# Side-chain edits at the interface between a nanobody and a YegP family protein

The starting design was a nanobody (VHH) that sat against a largely helical surface of its target, a YegP family protein from Gemmatimonas sp., using both its CDRs and its framework. All structures were computed rather than measured, as was every judgment of whether an edit strengthened, weakened or preserved binding.

Target sequence: MPGGFDFTIHDNGTFAFSLKSEEGASLLRSETYESKAAAENGIASVQKNSPLDERYELKESSDGRFFFNLKAGNHQVIGTSSLYKTAEDRAVAIELTKACGSAEVVKA

Starting design: QVQLQESGGGLVQAGGSLRLSCAASGSVSNIKLLTWYRQAPGKQREWVATMIYYDRFYYASSVEGRFTLSRDNAKNTVYLQMNSLKPEDTAVYYCNLFYRRQKYWGQGTQVTVSS

Here is the predicted structure of the unmutated complex.
């Protein structure tokens, strides 16, 4: 199976996750959460939504690079991608996110 | 102008096999990023399998081990071999091509797996 989630516990007691490809490339980064349970719910939301093509919001940065947001059904952003130099690289990253997003949580 | 045509769907009994084809025509010389999706009645369209350049193949966990992607570059065609079919695989299957900054969709091919 491809990659998985990296779960982070920050020194200040907050939590975050990222989704990585099998090669270690960062596909999605979460916001910071105040509790472990909230971060775990965020991972579950990525697992549910990542296979759904309509949950991907395509974006461009002001400097002309490409990224995407993954959104839940209520339109909340649940993860934001890295920046890519081309739309093709972003498209590949979206498909990798679909492939990796159902992975079990992997400890950081 | 790029056009995609899916074919190979049909009615099959559980445990059976089908091979879907996605043929690309028009102003396309290489297929480097092609994805199969499926949509069952009343459900969201879901990802099934993706071919990424360099012959990298990825599958949804629900189909891994049963479905296999392959390609015929001379025909600009990508295949989805579907083995050990289950009633849960019943859906319209769509191929999607990302080519020169645009997505192209086929019209879909129906797969029906009877129990």
């Amino acid at each position: 199976m491809p990659g998985g989630f990296d779960f982070t516990i920050h020194d200040n007691g907050t939590f975050a996750f990222s989704l990585k490809s099998e090669e270690g490339a960062s596909l999605l980064r979460s916001e910071t959460y105040e509790s472990k349970a909230a971060a775990e719910n965020g991972i579950a939301s990525v697992q549910k939504n990542s296979p759904l093509d309509e949950r991907y919001e395509l974006k461009e940065s002001s400097d002309g690079r490409f990224f995407f947001n993954l959104k839940a059904g209520n339109h909340q952003v649940i993860g934001t991608s890295s920046l890519y130099k081309t739309a093709e690289d972003r498209a590949v990253a979206i498909e990798l996110t679909k492939a990796c997003g159902s992975a079990e949580v992997v400890k950081a | 102008q790029v056009q995609l045509q899916e074919s190979g769907g049909g009615l099959v009994q559980a445990g059976g096999s089908l091979r879907l084809s996605c043929a690309a025509s028009g102003s396309v010389s290489n297929i480097k990023l092609l994805t199969w999706y499926r949509q069952a009645p009343g459900k969201q369209r879901e990802w099934v399998a993706t071919m990424i350049y360099y012959d990298r193949f990825y599958y949804a966990s629900s189909v891994e081990g049963r479905f296999t992607l392959s390609r015929d570059n001379a025909k600009n065609t990508v295949y989805l071999q579907m083995n050990s079919l289950k009633p849960e695989d019943t859906a319209v299957y769509y191929c999607n091509l990302f080519y020169r900054r645009q997505k192209y969709w086929g019209q879909g091919t129906q797969v029906t797996v009877s129990s």

Residues are numbered sequentially along each chain, without an antibody numbering scheme. The target helix spanning A87 to A99 formed the center of the site. Binder residues L33, I52, Y53, Y58 and F98 covered its exposed face, while T35, Y37 and T50 hydrogen-bonded to target E95. Framework residues Y37, Q44 and W47 met the target segment from P51 to E54, and binder R56 and K103 formed salt bridges with target E23 and D53, respectively. Each variant was made from, and compared with, the best design at that point, called the parent.

## 1. L33I

Binder L33, in CDR1, rested against target A91, V92 and E95. The predicted interaction with the target benefited from L33I, and the edit was carried forward.

I33 kept the contacts with A91 and V92 but no longer reached E95. Target E88 gained a salt bridge from binder K32 and a hydrogen bond from Y53, while binder Y37 lost its bond to E95 and Y58 left target P2. The β-branched side chain may have seated the neighboring loops more favorably against E88.

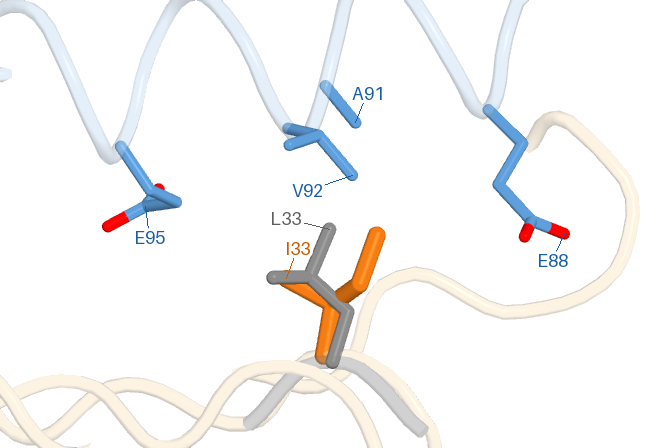
The L33I edit beside target E88, A91, V92 and E95, with the old side chain in gray, the new one in orange and target residues in blue. In every panel, a dashed line is a polar contact in that particular model; some don't hold up in repeat predictions, and the text doesn't count them.

## 2. I52V

In CDR2, binder I52 lay on the hydrophobic side chains of target V92 and L96. Modelled engagement of the target waned sharply with I52V, and the parent was retained.

The variant could not be placed reliably on the target, so its contacts were unknown. Valine is one carbon smaller and may have covered this nonpolar patch too poorly.

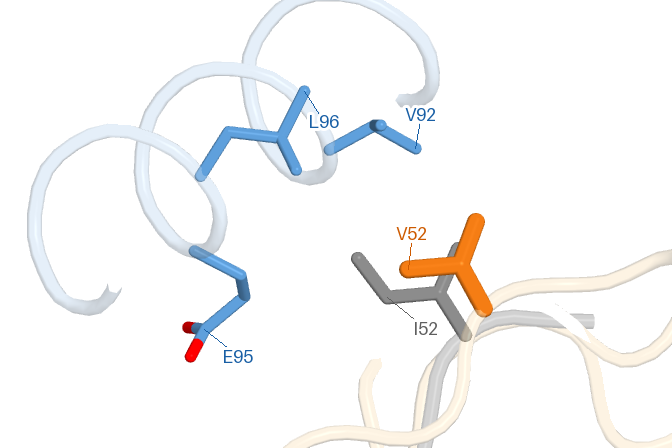
The I52V edit with target V92, E95 and L96.

## 3. T50S

Binder T50, also in CDR2, lay against target E95 and hydrogen-bonded to it. The T50S variant showed improved predicted binding and became the parent, now carrying L33I and T50S.

S50 preserved both interactions, so the contacts did not explain the gain. Removing the methyl group may have let the hydroxyl approach the carboxylate with less crowding.

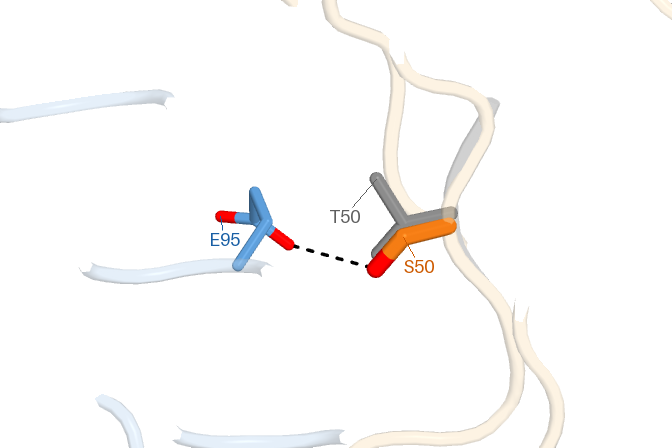
The T50S edit with target E95.

## 4. I52V alongside S50

I52V was tried again in the new parent, where binder I52 touched target V92, E95 and L96. The edit appeared detrimental to computed binding, though less severely than before, and was dropped.

V52 still met V92 and E95 but fell short of L96. Taken with the earlier result, this suggested that the extra reach of isoleucine helped to span the hydrophobic patch.

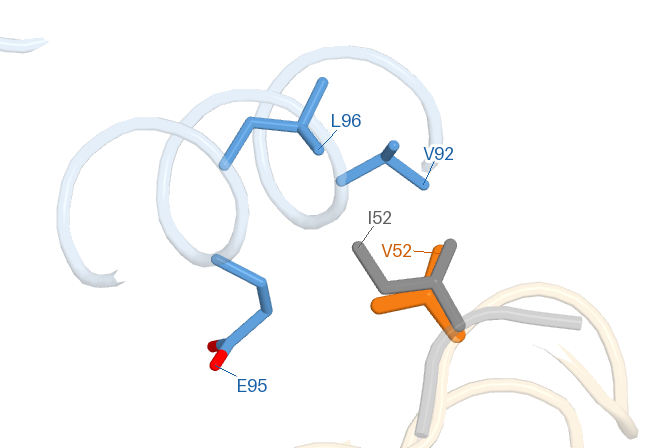
The I52V edit beside target V92, E95 and L96.

## 5. K32V

Binder K32, in CDR1, formed a salt bridge with target E88. The modelled interaction suffered when valine replaced it, and lysine was kept.

V32 made no lasting contact with the target. Binder I33 gained a contact with target E95, while I52 lost its contact with L96. The likeliest cost was that a short, nonpolar side chain offered the E88 carboxylate no partner.

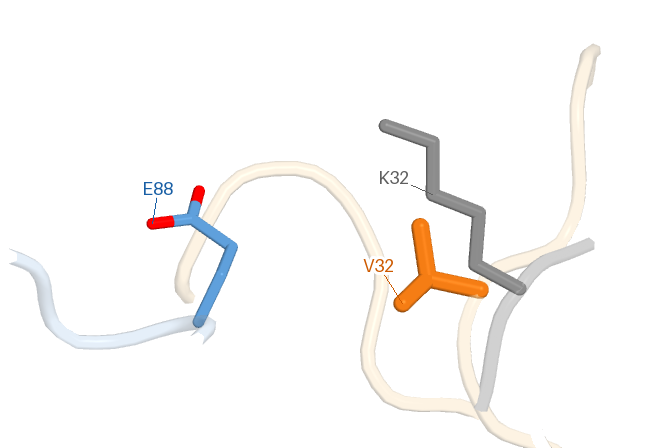
The K32V edit with target E88.

## 6. I33L

I33L restored the original leucine to CDR1, where the parent's I33 now contacted only target V92. Predicted engagement fell steeply, and isoleucine stayed.

L33 again touched target A91, V92 and E95, but binder S50 no longer nestled against E95, and framework W105 lost contact with target D53. Leucine thus touched more of the helix in a poorer design, possibly because it disturbed the fit of other residues.

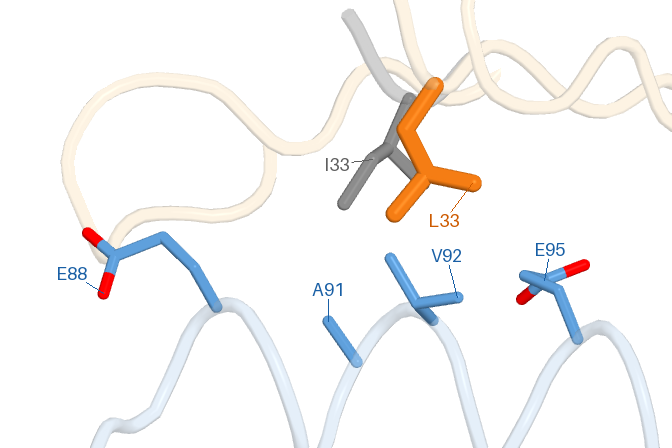
The I33L edit with target E88, A91, V92 and E95.

## 7. S50G

S50G removed the CDR2 side chain that touched and hydrogen-bonded to target E95. The variant showed greatly reduced predicted binding and was discarded.

G50 had no stable target contact. Binder Y37 and W47 formed hydrogen bonds to E95 instead, but Y37 lost its bond to target D53 and I52 came away from V92. Binder K103 also ended up near the like-charged target K98. The serine hydroxyl probably helped hold the surrounding interface in register.

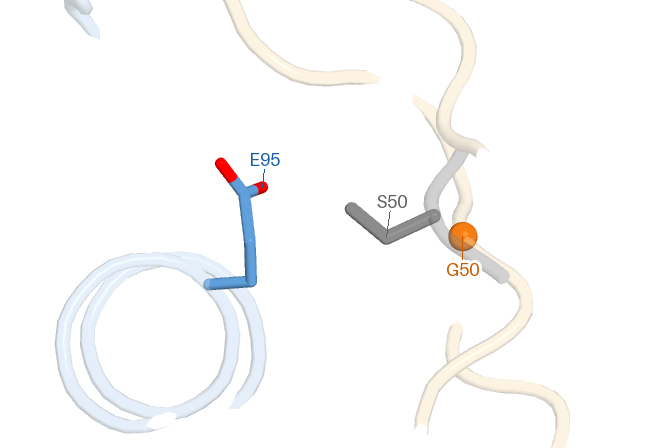
The S50G edit with target E95.

## 8. S50Y

S50Y put a large aromatic residue in place of the binder serine bonded to target E95. The edit appeared highly detrimental to modelled binding and was not kept.

No dependable arrangement of the complex emerged. Tyrosine also has a hydroxyl, but carries it much farther from the backbone, on a ring that probably could not fit against the helix.

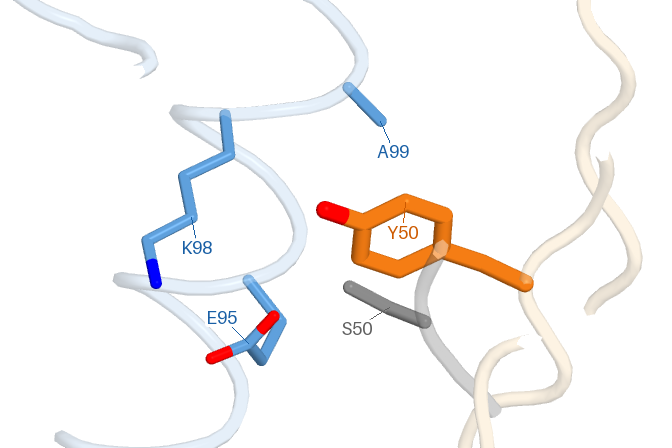
The S50Y edit with target E95, K98 and A99.

## 9. R56T

Binder R56, in CDR2, had paired with target E23 in the starting design but only grazed target L96 in the parent. The computed interaction suffered with R56T, so arginine remained.

T56 made no persistent target contact. Losing so light a touch hardly explained the result, although the positive charge may have favored this acidic target from a distance.

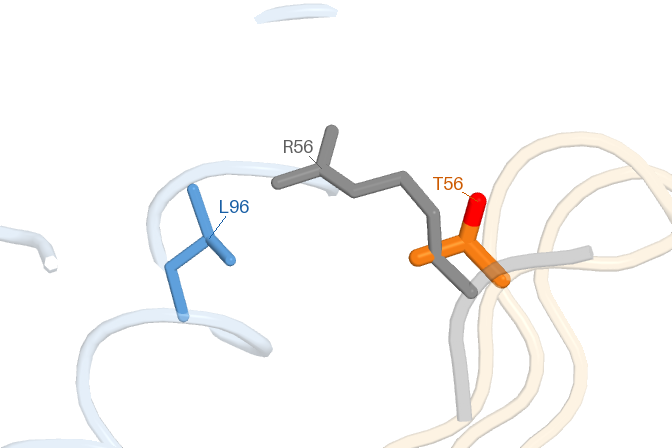
The R56T edit with target L96.

## 10. Y58K

The ring of binder Y58, in CDR2, covered target L96 and A99. Predicted engagement persisted essentially unchanged in the Y58K variant, which did not replace the parent.

K58 kept the A99 contact and formed a salt bridge with target E22, while binder R56 settled onto L96. These gains plausibly offset the loss of the ring.

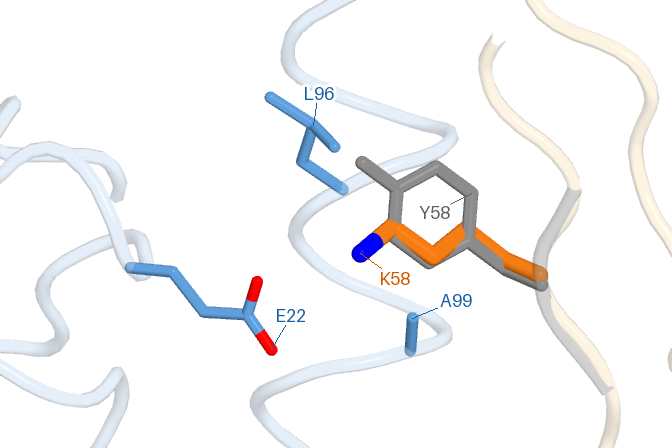
The Y58K edit with target E22, L96 and A99.

## 11. S50K

S50K exchanged the binder's small hydrogen-bonding partner of target E95 for a long, positively charged residue. The variant showed much weaker predicted binding, and serine was retained.

Its position on the target could not be established. Lysine can pair with glutamate, but there was probably too little room here for a complementary charge to help.

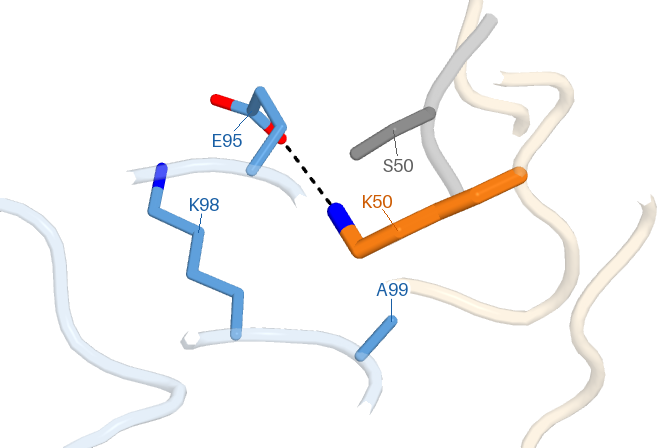
The S50K edit with target E95, K98 and A99.

## 12. R56Y

R56Y introduced an aromatic ring where the binder's arginine brushed target L96. The edit appeared detrimental to computed binding and was set aside.

Y56 found no steady partner on the target. As with threonine, the contacts gave little explanation, but restoring bulk without charge evidently did not substitute for arginine.

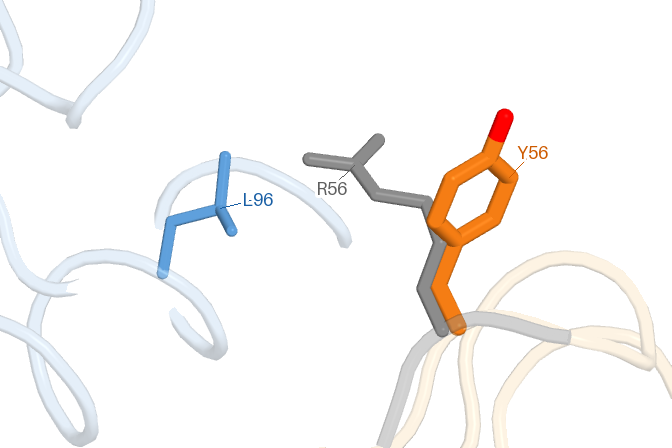
The R56Y edit with target L96.

## 13. R56L

R56L placed an aliphatic side chain at the same CDR2 position, in marginal contact with target L96. The predicted interaction suffered, and the parent stood.

L56 did not form a lasting hydrophobic contact with L96 or any other target residue. Polar, aromatic and aliphatic replacements had all fared worse, which was consistent with a role for the charge, although no other cationic residue was tried here.

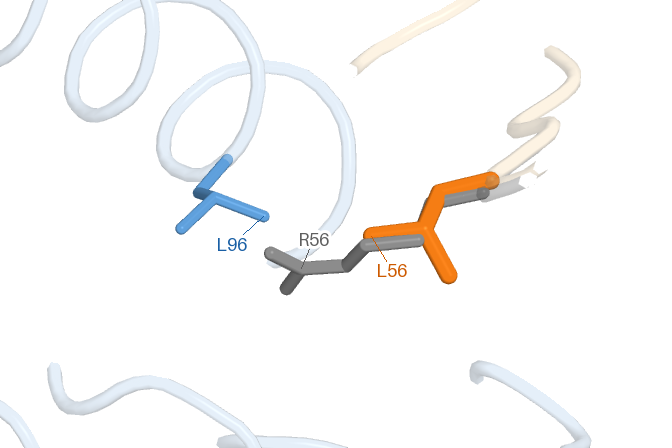
The R56L edit with target L96.

## 14. K32H

K32H replaced the CDR1 lysine that formed a salt bridge with target E88. Modelled engagement remained about the same, and the edit was not carried forward.

H32 hydrogen-bonded to E88, and binder I33 gained a contact with target E95. Because that extra contact had also appeared with valine, the retained polar link to E88 was the likelier reason that histidine was tolerated.

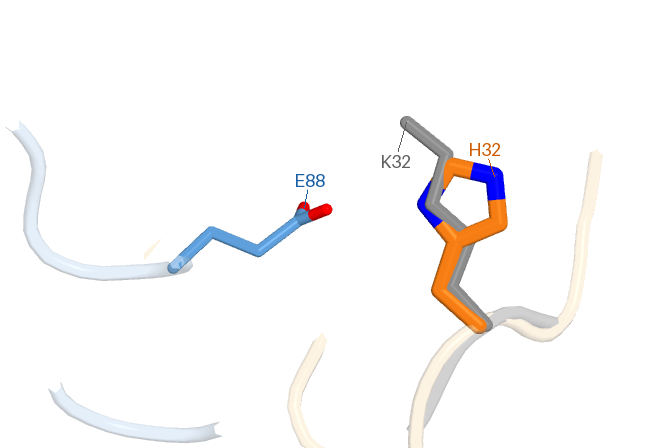
The K32H edit with target E88.

## 15. R101S

In CDR3, binder R101 formed a salt bridge with target E60 and lay along F66 and A87. The R101S variant showed roughly unchanged predicted binding, and the parent was kept.

S101 only skimmed A87, so the contacts did not account for this tolerance. An exposed salt bridge can contribute little once the costs of shedding water and ordering a flexible side chain are paid, which may have been the case here.

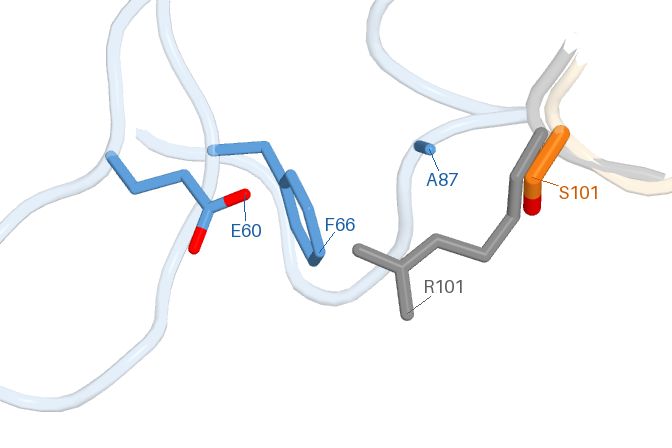
The R101S edit with target E60, F66 and A87.

## 16. S50R

S50R substituted arginine for the CDR2 serine that hydrogen-bonded to target E95. The edit appeared strongly detrimental to predicted binding and was rejected.

The variant yielded no trustworthy binding geometry. Arginine behaved like lysine and tyrosine, supporting the inference that this position could not accommodate a large side chain, whether neutral or positive.

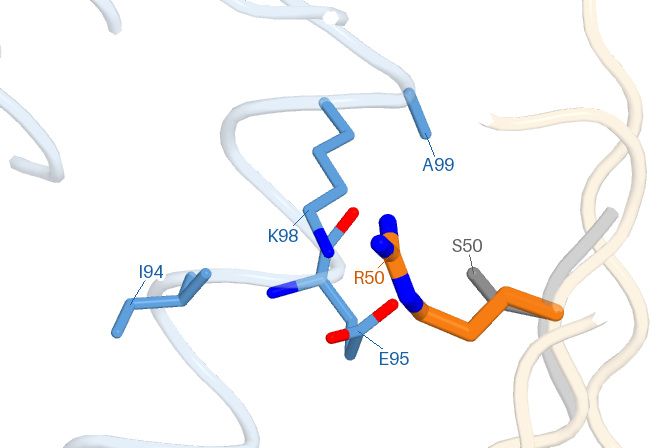
The S50R variant laid onto the parent's pose, with target I94, E95, K98 and A99.

## 17. Y53F

Y53F removed the hydroxyl from binder Y53, a CDR2 residue that leaned on target V92. The modelled interaction suffered, and tyrosine was retained.

F53 kept the V92 contact, leaving the loss without a direct explanation. Y53 had hydrogen-bonded to target E88 in the L33I variant, so its hydroxyl may have mattered even though that bond was not seen in the parent.

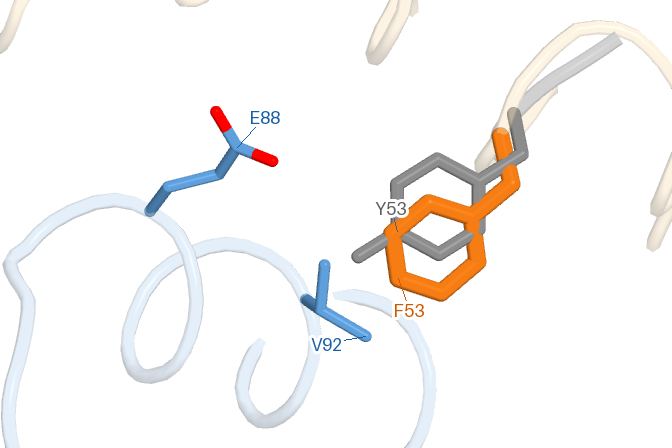
The Y53F edit with target E88 and V92.

## 18. K103Y

Binder K103, in CDR3, formed a salt bridge with target D53. Predicted engagement intensified greatly with K103Y, and the edit was adopted.

Y103 lay against target L58. The lysine's salt bridge was gone, as was the hydrogen bond from binder Y37 to D53. Burying a hydrophobic residue under an aromatic ring probably outweighed these losses, particularly as D53 was paired with binder R45 in the resulting complex.

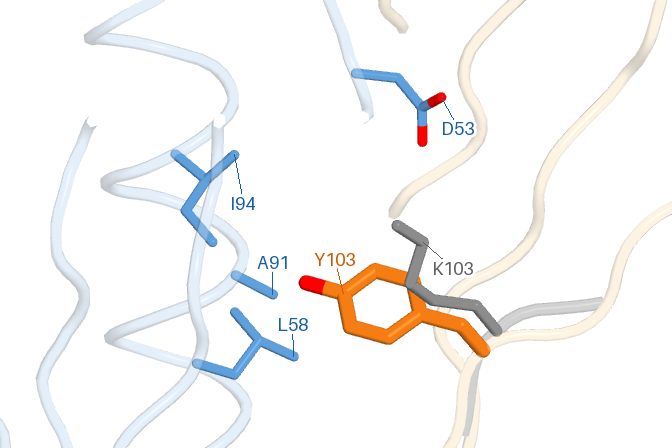
The K103Y edit with target D53, L58, A91 and I94.

## The resulting design

The best design combined L33I, T50S and K103Y. It was predicted to bind far better than the starting design, and its interface was modelled with confidence.

Final design: QVQLQESGGGLVQAGGSLRLSCAASGSVSNIKILTWYRQAPGKQREWVASMIYYDRFYYASSVEGRFTLSRDNAKNTVYLQMNSLKPEDTAVYYCNLFYRRQYYWGQGTQVTVSS

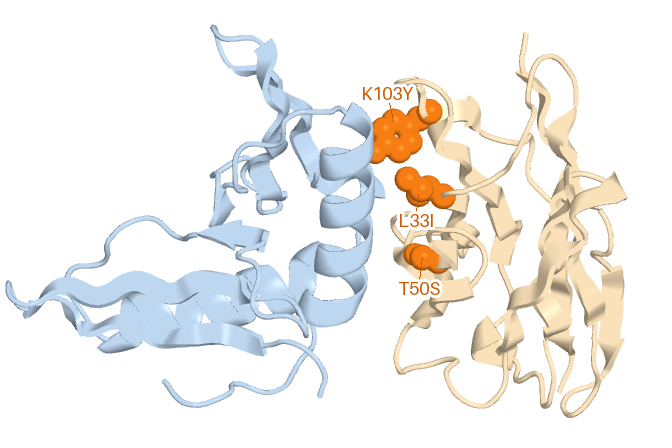
The whole final complex, with the target in pale blue, the binder in pale orange and the side chains changed by L33I, T50S and K103Y as orange spheres.

## What this target wants from a binder

The predictions favored small hydroxyl side chains around target E95, supplied by binder T35 and S50. Position 50 was especially demanding: serine outperformed threonine, while glycine, tyrosine, lysine and arginine were all far worse than serine. Around this polar center, they favored closely fitted hydrophobic residues, with isoleucine at binder position 33 against target V92, isoleucine at 52 reaching both V92 and L96, and tyrosine at 103 covering L58.

Near target E88, the preferred binder residues were lysine or histidine at 32 and tyrosine at 53. Arginine was favored at 56 despite little direct contact, whereas 58 tolerated lysine and 101 tolerated serine. Binder F98 covered target A87, E88 and A91, and framework residues Y37, Q44, R45, W47 and W105 met the target around P51 to R55 and K98. These positions, like T35, were never edited, so their preferences remained untested.

The predictions argued against adding bulk or removing the hydroxyl at binder position 50, and against leucine at 33, valine at 32 or 52, phenylalanine at 53 and the uncharged residues tried at 56.